The starting design was an antibody Fv modelled against a DUF6455 family protein from Paracoccaceae, lying across a mostly helical surface. The structures and binding effects here are all model predictions, and experiments might show something different.

Target: MTHPLGDIRHHFMLSQSMAKVIGADLAHAVHEGRLSQQDWSDAVTRCRGCDWAQACEDWLVAQGEADAAAPATCANAALFRRLAS

Starting design: VH: DVQLQESGPSLVKPSQTLSLTCSVTGDVLTAFLLSWIRKFPGNRLEYMGYVFLNGETGYNPSLKSRISITRDTSKNQYYLDLNSVTTEDTATYYCANVSGDYWGQGTLVTVSA VL: DIVLTQSPATLSVTPGNSVSLSCRASQSVDKYLHWYQQKSHESPRLLIKYASTLASGIPSRFSGSGSGTDFTLSINSVETEDFGMYFCQQDESEIVTFGGGTKLEIK

A model of the two together, with the target as the first chain:
């Protein structure tokens, strides 16, 4: 057991990559007031609590292109789905 | 697109605090996890640490007693303070986003009496 | 700390020839090894991420290979704009480290 939350650098990059793959434009969401700094901080923290980070990373690599559906195992699926609509 | 730019003094005396600012413009989300890196004479790179939007930091253990990385989200600025500098802290200092896609231009800081 | 050892320290090459640069880690970094180029008076430029993925805007003459402890950056048909320093960097561990660099210079 190393620590209760995953590495922040790794999970920051996973969260951004997931948003990109799902088509959730984070910059646009911030501009429209649909994503606050607190919302993003919370999202990264949720991702850090996830047990399947390696599988998540492998899944992201396999997608290659944008606009995939959010995997059910992603802690931020609901958020990214909302931002993508 | 995001732009990062370092600023601060180019000359600092030994025992003083080196203080630098990284200013972020454009797509500021990219820099919400922001790192400082320095390059010594002789082309050696050293990762110094990071700060995340929520204030969480991680520091290189070799610097942990002397380093502070902070931010002001209202200004999209990130700050590096390195205390008790010596001539061995002479280096070019860079800020960069966590993925390494975007770097500032670098600022040379010379520590000299 | 994970030590990254780059070799050779200096590599002299005639433009048009191909070269390979080595980076060896003191313990496994899996695929979390990245390559940067830094030319004189410029900031580092990301070339390869995760051992083998070409970064955006980087010419296809650059490629990366390896995993675990042994990694290679290859430049096919070196161009004059490629001369400069090359660094590997790992972020598998909480402590990010860089290699000592390889200087690529004209023969």
């Amino acid at each position: 057991m190393t620590h209760p939350l995953g590495d922040i650098r790794h999970h920051f990059m996973l969260s951004q990559s997931m948003a990109k793959v799902i088509g959730a434009d984070l910059a646009h969401a911030v501009h429209e007031g649909r994503l606050s700094q607190q919302d993003w901080s919370d999202a990264v923290t949720r991702c850090r609590g996830c047990d399947w980070a390696q599988a998540c990373e492998d899944w992201l690599v396999a997608q290659g292109e944008a606009d995939a559906a959010a995997p059910a195992t992603c802690a931020n699926a609901a958020l990214f789905r909302r931002l993508a609509s | 697109d995001v732009q990062l730019q370092e600023s601060g003094p180019s000359l600092v005396k030994p025992s003083q605090t080196l203080s630098l600012t990284c200013s972020v413009t454009g797509d500021v989300l990219t820099a919400f996890l922001l790192s400082w890196i320095r390059k010594f004479p002789g082309n050696r790179l050293e990762y110094m640490g990071y700060v995340f939007l929520n204030g969480e930091t991680g520091y290189n253990p070799s610097l942990k007693s002397r380093i502070s990385i902070t931010r002001d989200t209202s200004k999209n600025q990130y700050y590096l303070d390195l205390n008790s500098v010596t001539t061995e802290d002479t280096a070019t200092y860079y800020c960069a986003n966590v993925s390494g896609d975007y770097w500032g231009q670098g600022t040379l800081v010379t520590v000299s009496a | 700390d994970i030590v990254l050892t780059q070799s050779p320290a200096t590599l002299s090459v005639t433009p048009g020839n191909s070269v390979s640069l080595s980076c060896r880690a003191s313990q496994s970094v899996d695929k979390y090894l990245h390559w940067y180029q830094q030319k004189s008076h410029e900031s580092p430029r990301l070339l390869i991420k995760y051992a083998s993925t070409l970064a955006s805007g980087i010419p296809s003459r650059f490629s990366g290979s390896g995993s675990g402890t042994d990694f290679t950056l290859s430049i096919n048909s070196v161009e004059t704009e490629d001369f400069g320093m090359y660094f590997c960097q790992q972020d598998e561990s909480e402590i990010v480290t860089f290699g000592g660099g390889t200087k690529l210079e004209i023969k």

Binder residues are marked HC (heavy chain) or LC (light chain) and numbered sequentially along each chain, not by an antibody scheme. Unmarked residues are the target's.

HC F32, L33, Y50, F52 and V98, from all three heavy-chain loops, gathered around the target's I8, R9 and F12. Further out, HC L29 lay against L26 and A27, and HC E56 paired with R48. LC K31 and Y32 met the acidic patch at E57 and D58, while LC S93 and E94 made backbone hydrogen bonds to R9. Each variant was built on the best design so far, the incumbent.

The variant carrying HC Y50T and LC E94M sharply reduced predicted binding relative to the starting design. The CDR-H2 tyrosine had rested on I8 and R9, and the CDR-L3 glutamate's backbone had bonded to R9. No reliable pose emerged afterwards. Threonine may have been too short, though either swap could have been responsible.

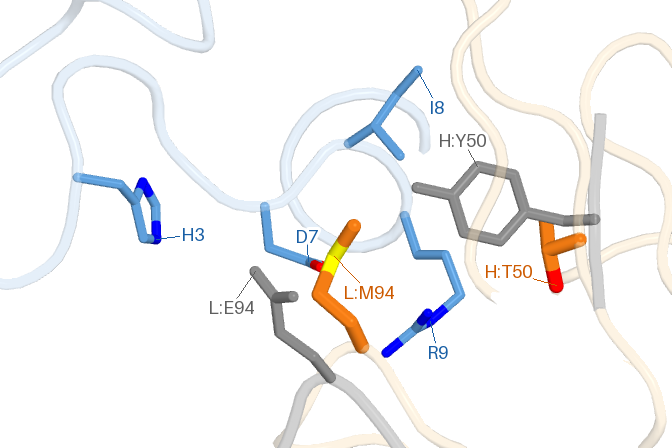
HC Y50T and LC E94M overlaid on the earlier pose near target H3, D7, I8 and R9, with old side chains gray, new ones orange and target residues blue. In every panel, a dashed line is a polar contact in that particular model; only those that persist from model to model count as bonds in the text.

From what the model said, HC V98Y likely enhanced binding. The CDR-H3 valine had touched R9, F12 and M13. Tyrosine kept R9 and M13, perhaps offering their long side chains a broader face. Elsewhere, HC L29 gained W40, HC E56 gained I8 and HC N76 hydrogen-bonded to Q37, while LC Y50 lost M13. This variant became the incumbent.

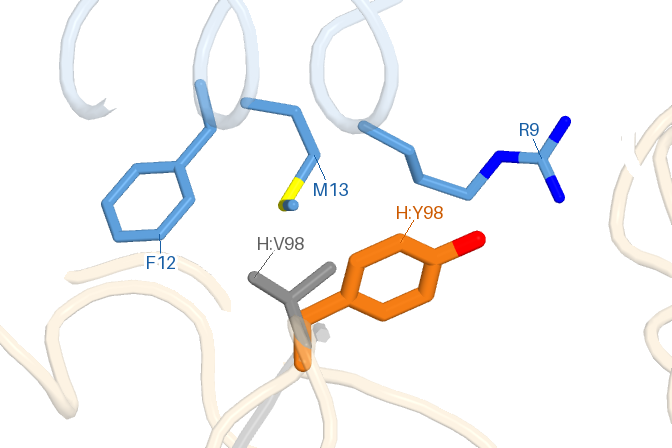
HC V98Y with target R9, F12 and M13.

For the HC Y98M variant, the predicted strength of binding shrank greatly. Methionine held R9 but lost M13, and HC E56 came off I8. A flexible hydrophobic chain was apparently a poor substitute for a flat ring.

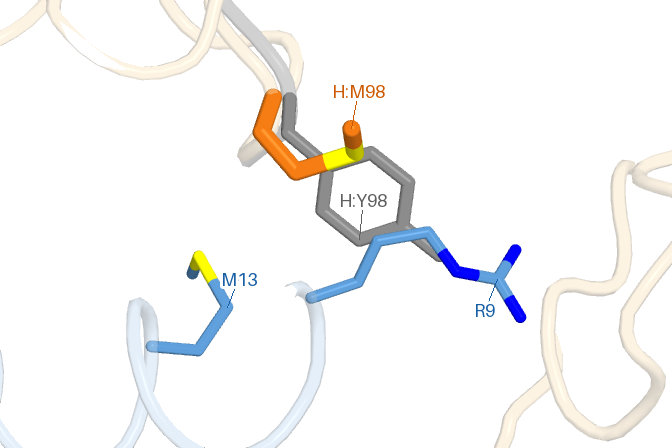
HC Y98M with target R9 and M13.

What HC F52I did to computed binding was cut it severely. The CDR-H2 phenylalanine had nestled among I8, F12, S41 and V44, and with isoleucine the model could not settle on a pose. The smaller, branched side chain probably could not span that largely nonpolar patch.

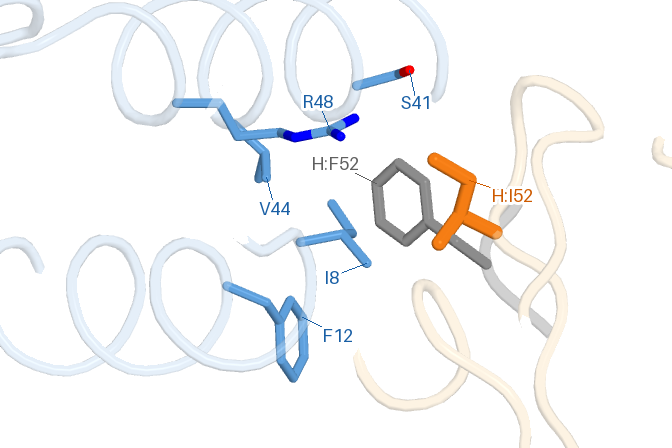
HC F52I with target I8, F12, S41, V44 and R48.

According to the model, HC F52L with LC Y32I likely weakened binding a great deal. The pair removed the ring beside I8 and F12 and the CDR-L1 hydroxyl that bonded to E57. The resulting pose was too uncertain to apportion the loss.

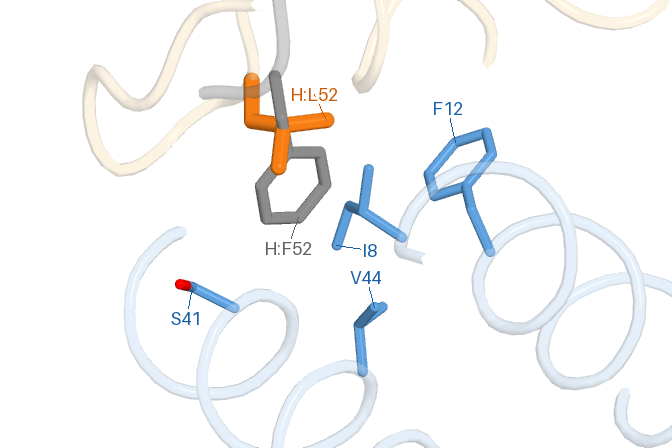
HC F52L with target I8, F12, S41 and V44.

With HC Y50L and HC N54L, predicted binding fell steeply. Both lay in CDR-H2, where the tyrosine had covered I8 and R9 and the asparagine had only grazed S41. No dependable arrangement was found, suggesting that greasy side chains alone did not satisfy this loop.

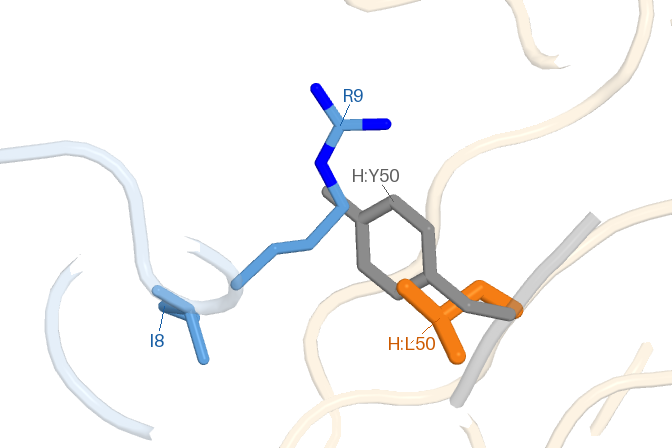
HC Y50L with target I8 and R9.

The effect of HC L33D on modelled binding was a large reduction. The CDR-H1 leucine had sat against R9 and F12, and the variant could not be placed with confidence. An acid near arginine might sound attractive, but burying a charge beside F12 probably cost more than pairing could repay.

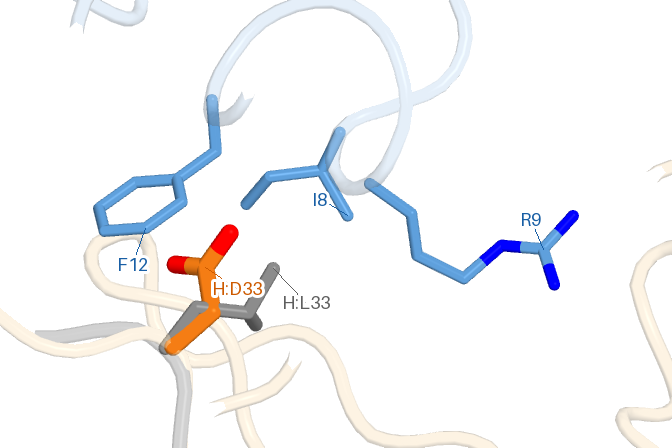
HC L33D overlaid on the earlier pose, with target I8, R9 and F12.

The model indicated that HC T30M with LC D91W likely diminished binding markedly. The CDR-H1 threonine had only brushed F12 and Q16, as the CDR-L3 aspartate had R9, yet the variant had no convincing pose. Added bulk, or the loss of a negative charge near R9, may have been the reason.

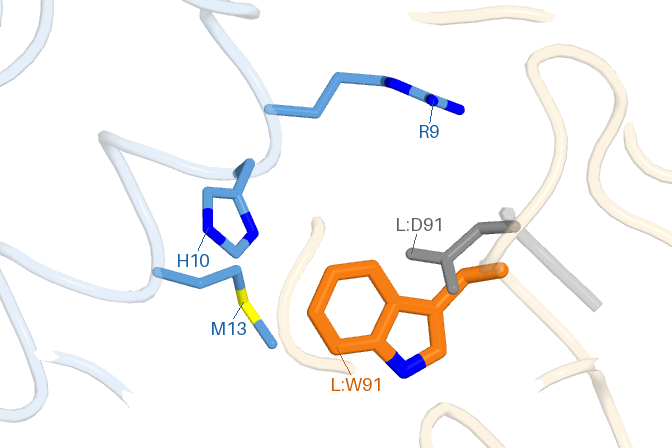
LC D91W with target R9, H10 and M13.

For HC Y50N with LC Y32L, computed binding dropped a long way. One swap took the ring off I8 and R9, and the other removed the hydrogen-bond donor to E57. With the pose unresolved, their effects could not be separated.

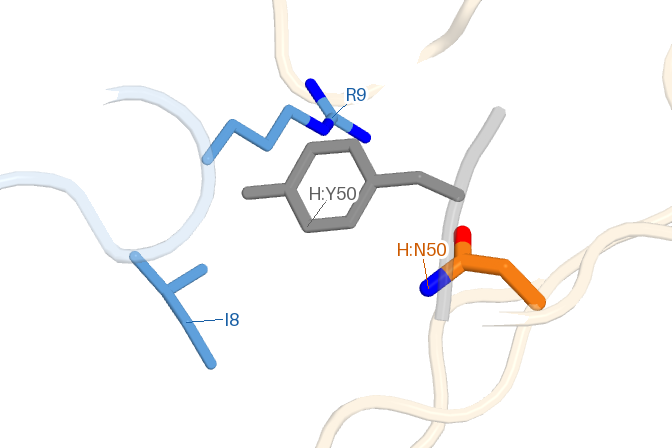
HC Y50N with target I8 and R9.

What HC T30R did to predicted binding was reduce it. Arginine skimmed F12 and Q16 just as threonine had, so the contacts did not explain the decline.

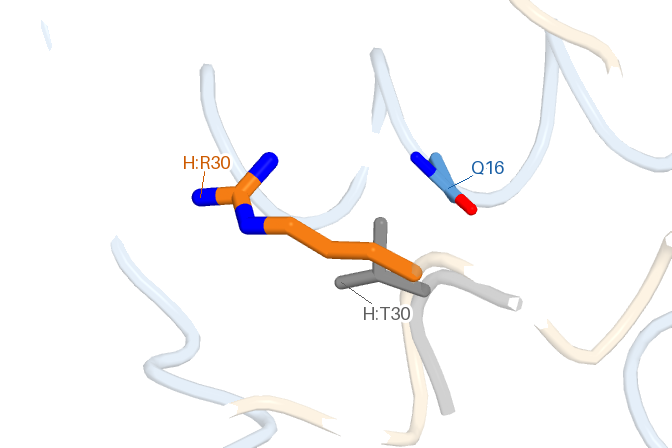
HC T30R with target Q16.

By the model's account, HC Y98P likely weakened binding greatly. Proline touched F12 in place of R9 and M13. HC T73 came to rest on Q37, but HC L29 lost V30, HC E56 lost I8 and HC N76 lost its bond to Q37. Proline lacked the tyrosine's reach and may also have constrained the loop.

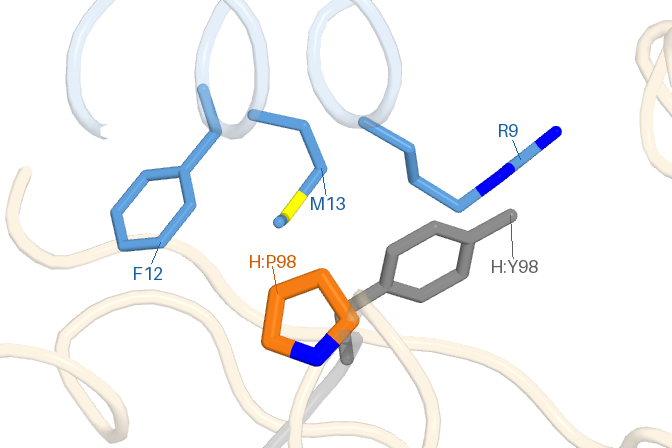
HC Y98P with target R9, F12 and M13.

For the variant with HC T30A and HC Y98S, predicted binding shrank. Alanine gave up the faint contacts with F12 and Q16, and serine, having left R9 and M13, just reached F12. HC L29 also lost V30 and W40, and HC Y50 lost R9. The contacts did not show why this cost less than methionine or proline at HC 98.

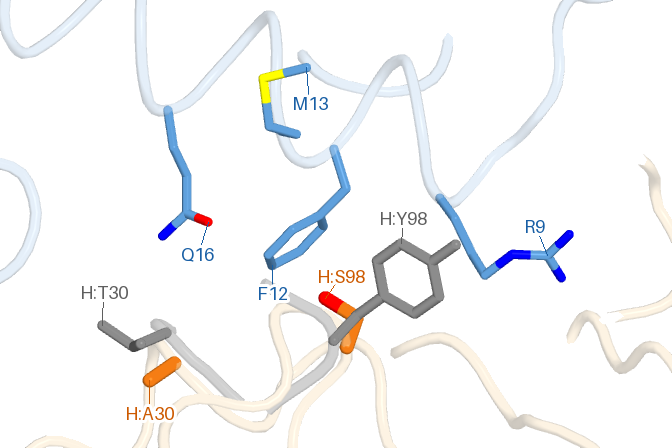
HC Y98S and HC T30A with target R9, F12, M13 and Q16.

The effect of HC L33M with HC F52L was to lower computed binding drastically. Both original residues had pressed on F12 within their wider patches, and no trustworthy pose remained. Since both swaps stayed hydrophobic, shape seemed to matter here too.

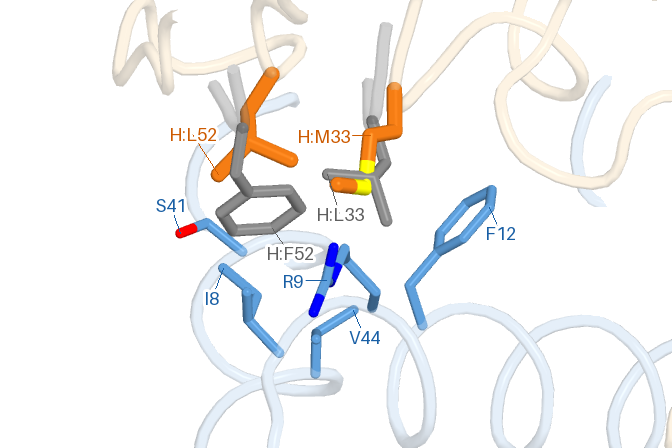
HC F52L and HC L33M with target I8, R9, F12, S41 and V44.

From the predictions, HC L33T with LC S93D likely diminished binding severely. The leucine had lain against R9 and F12, and the serine's backbone had bonded to R9. The variant's placement was uncertain. Threonine may have left a gap, but the new charge could also have contributed.

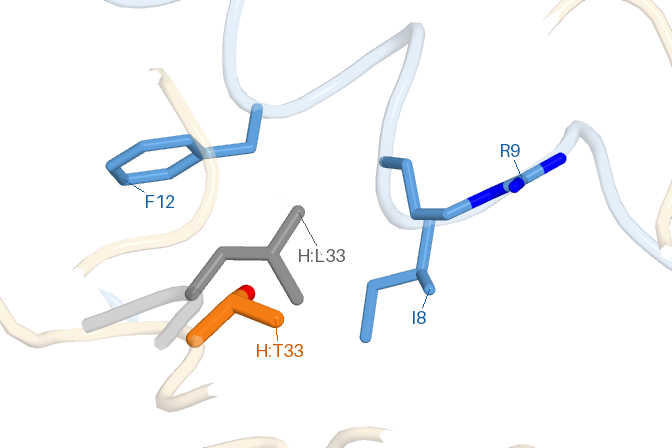
HC L33T with target I8, R9 and F12.

With LC Y32F, the modelled strength of binding declined. Phenylalanine lost the hydrogen bond to E57 and held no lasting contact with the target. Only a hydroxyl had been removed, which pointed to that group as the ring's tether to the carboxylate.

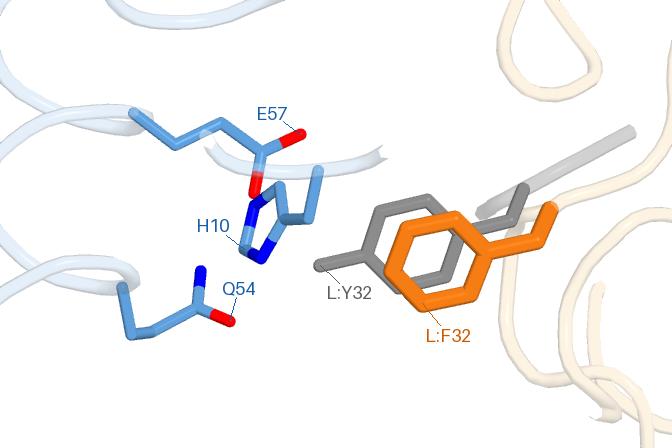
LC Y32F with target H10, Q54 and E57.

What HC L29F with HC Y50E did to predicted binding was reduce it heavily. The CDR-H1 phenylalanine kept L26, V30 and W40 and added Q16, while glutamate traded packing on I8 and R9 for a salt bridge to R9. HC S35 and the HC Y98 backbone also bonded to R9. However, HC Y98 shifted its packing from R9 to F12, HC E56 lost I8 and HC N76 lost its bond to Q37. The new polar links evidently did not make up for the other changes.

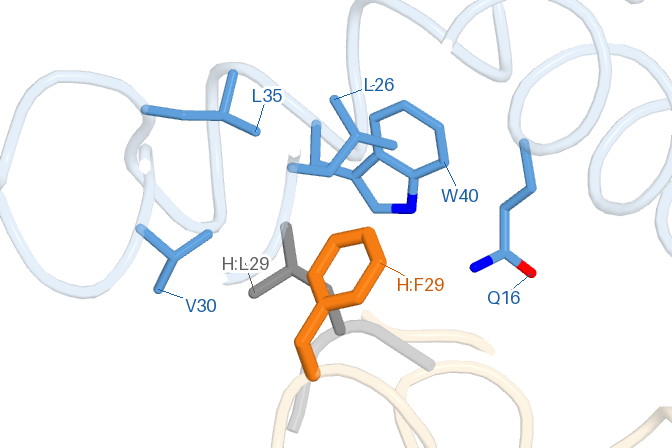
HC L29F with target Q16, L26, V30, L35 and W40.

The model suggested that HC Y98A with LC Y32N likely weakened binding substantially. Alanine touched F12 instead of R9 and M13, and asparagine, probably too short to replace the tyrosine's bond, hardly reached E57. LC V96 picked up R9, but HC L29 lost W40 and HC N76 lost its bond to Q37.

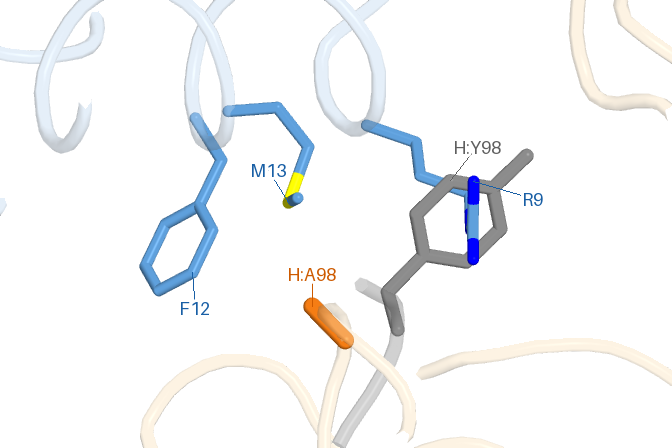
HC Y98A with target R9, F12 and M13.

For HC F32Y with HC S99G, the predicted strength of binding grew. The CDR-H1 ring stayed on F12, Q37 and W40, while glycine in CDR-H3 kept only a trace of serine's contact with M13. Hydrogen bonding to Q37 passed from HC N76 to framework residue HC T73, which made two bonds, one involving backbone. The loops may have settled more comfortably, but neither swap was tried alone. This variant became the incumbent.

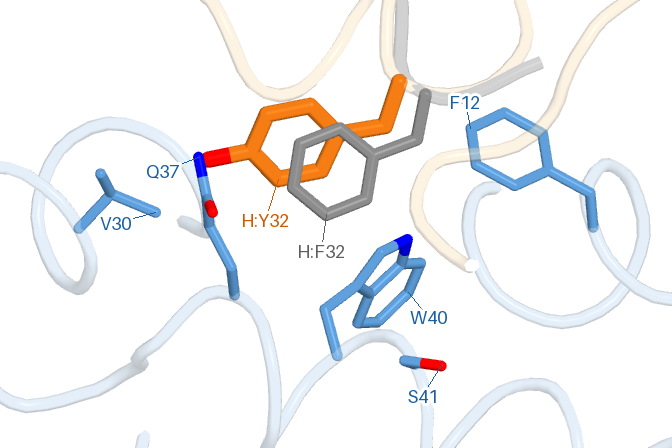
HC F32Y with target F12, V30, Q37, W40 and S41.

The best design overall therefore carried HC V98Y, HC F32Y and HC S99G. It was predicted to bind far better than the start, with a moderately confident interface.

Final design: VH: DVQLQESGPSLVKPSQTLSLTCSVTGDVLTAYLLSWIRKFPGNRLEYMGYVFLNGETGYNPSLKSRISITRDTSKNQYYLDLNSVTTEDTATYYCANYGGDYWGQGTLVTVSA VL: DIVLTQSPATLSVTPGNSVSLSCRASQSVDKYLHWYQQKSHESPRLLIKYASTLASGIPSRFSGSGSGTDFTLSINSVETEDFGMYFCQQDESEIVTFGGGTKLEIK

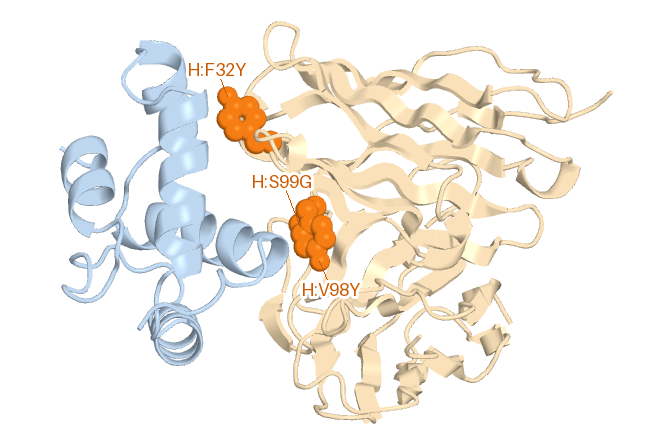
The whole final complex, with the target pale blue, the binder pale orange and side chains that differ from the start as orange spheres.

Taken together, the predictions favored close, largely aromatic packing around the target's I8, R9 and F12. That meant tyrosine at HC 98 against R9 and M13, phenylalanine at HC 52 among I8, F12, S41 and V44, and leucine at HC 33 against R9 and F12. Tyrosine also looked preferable at HC 50, although it was only replaced alongside other swaps. At the edge, they favored the LC Y32 hydroxyl on E57. The best design also kept a ring at HC 32 on F12, Q37 and W40, with glycine at HC 99, HC L29 on a hydrophobic patch, HC T73 bonded to Q37 and HC E56 paired with R48.

The predictions argued against exchanging the central rings for aliphatic or small residues, and against treating lightly engaged positions such as HC 30 as free space. Every variant that added an acid near R9 also fared much worse, so that arginine seemed best met with packing and a backbone hydrogen bond.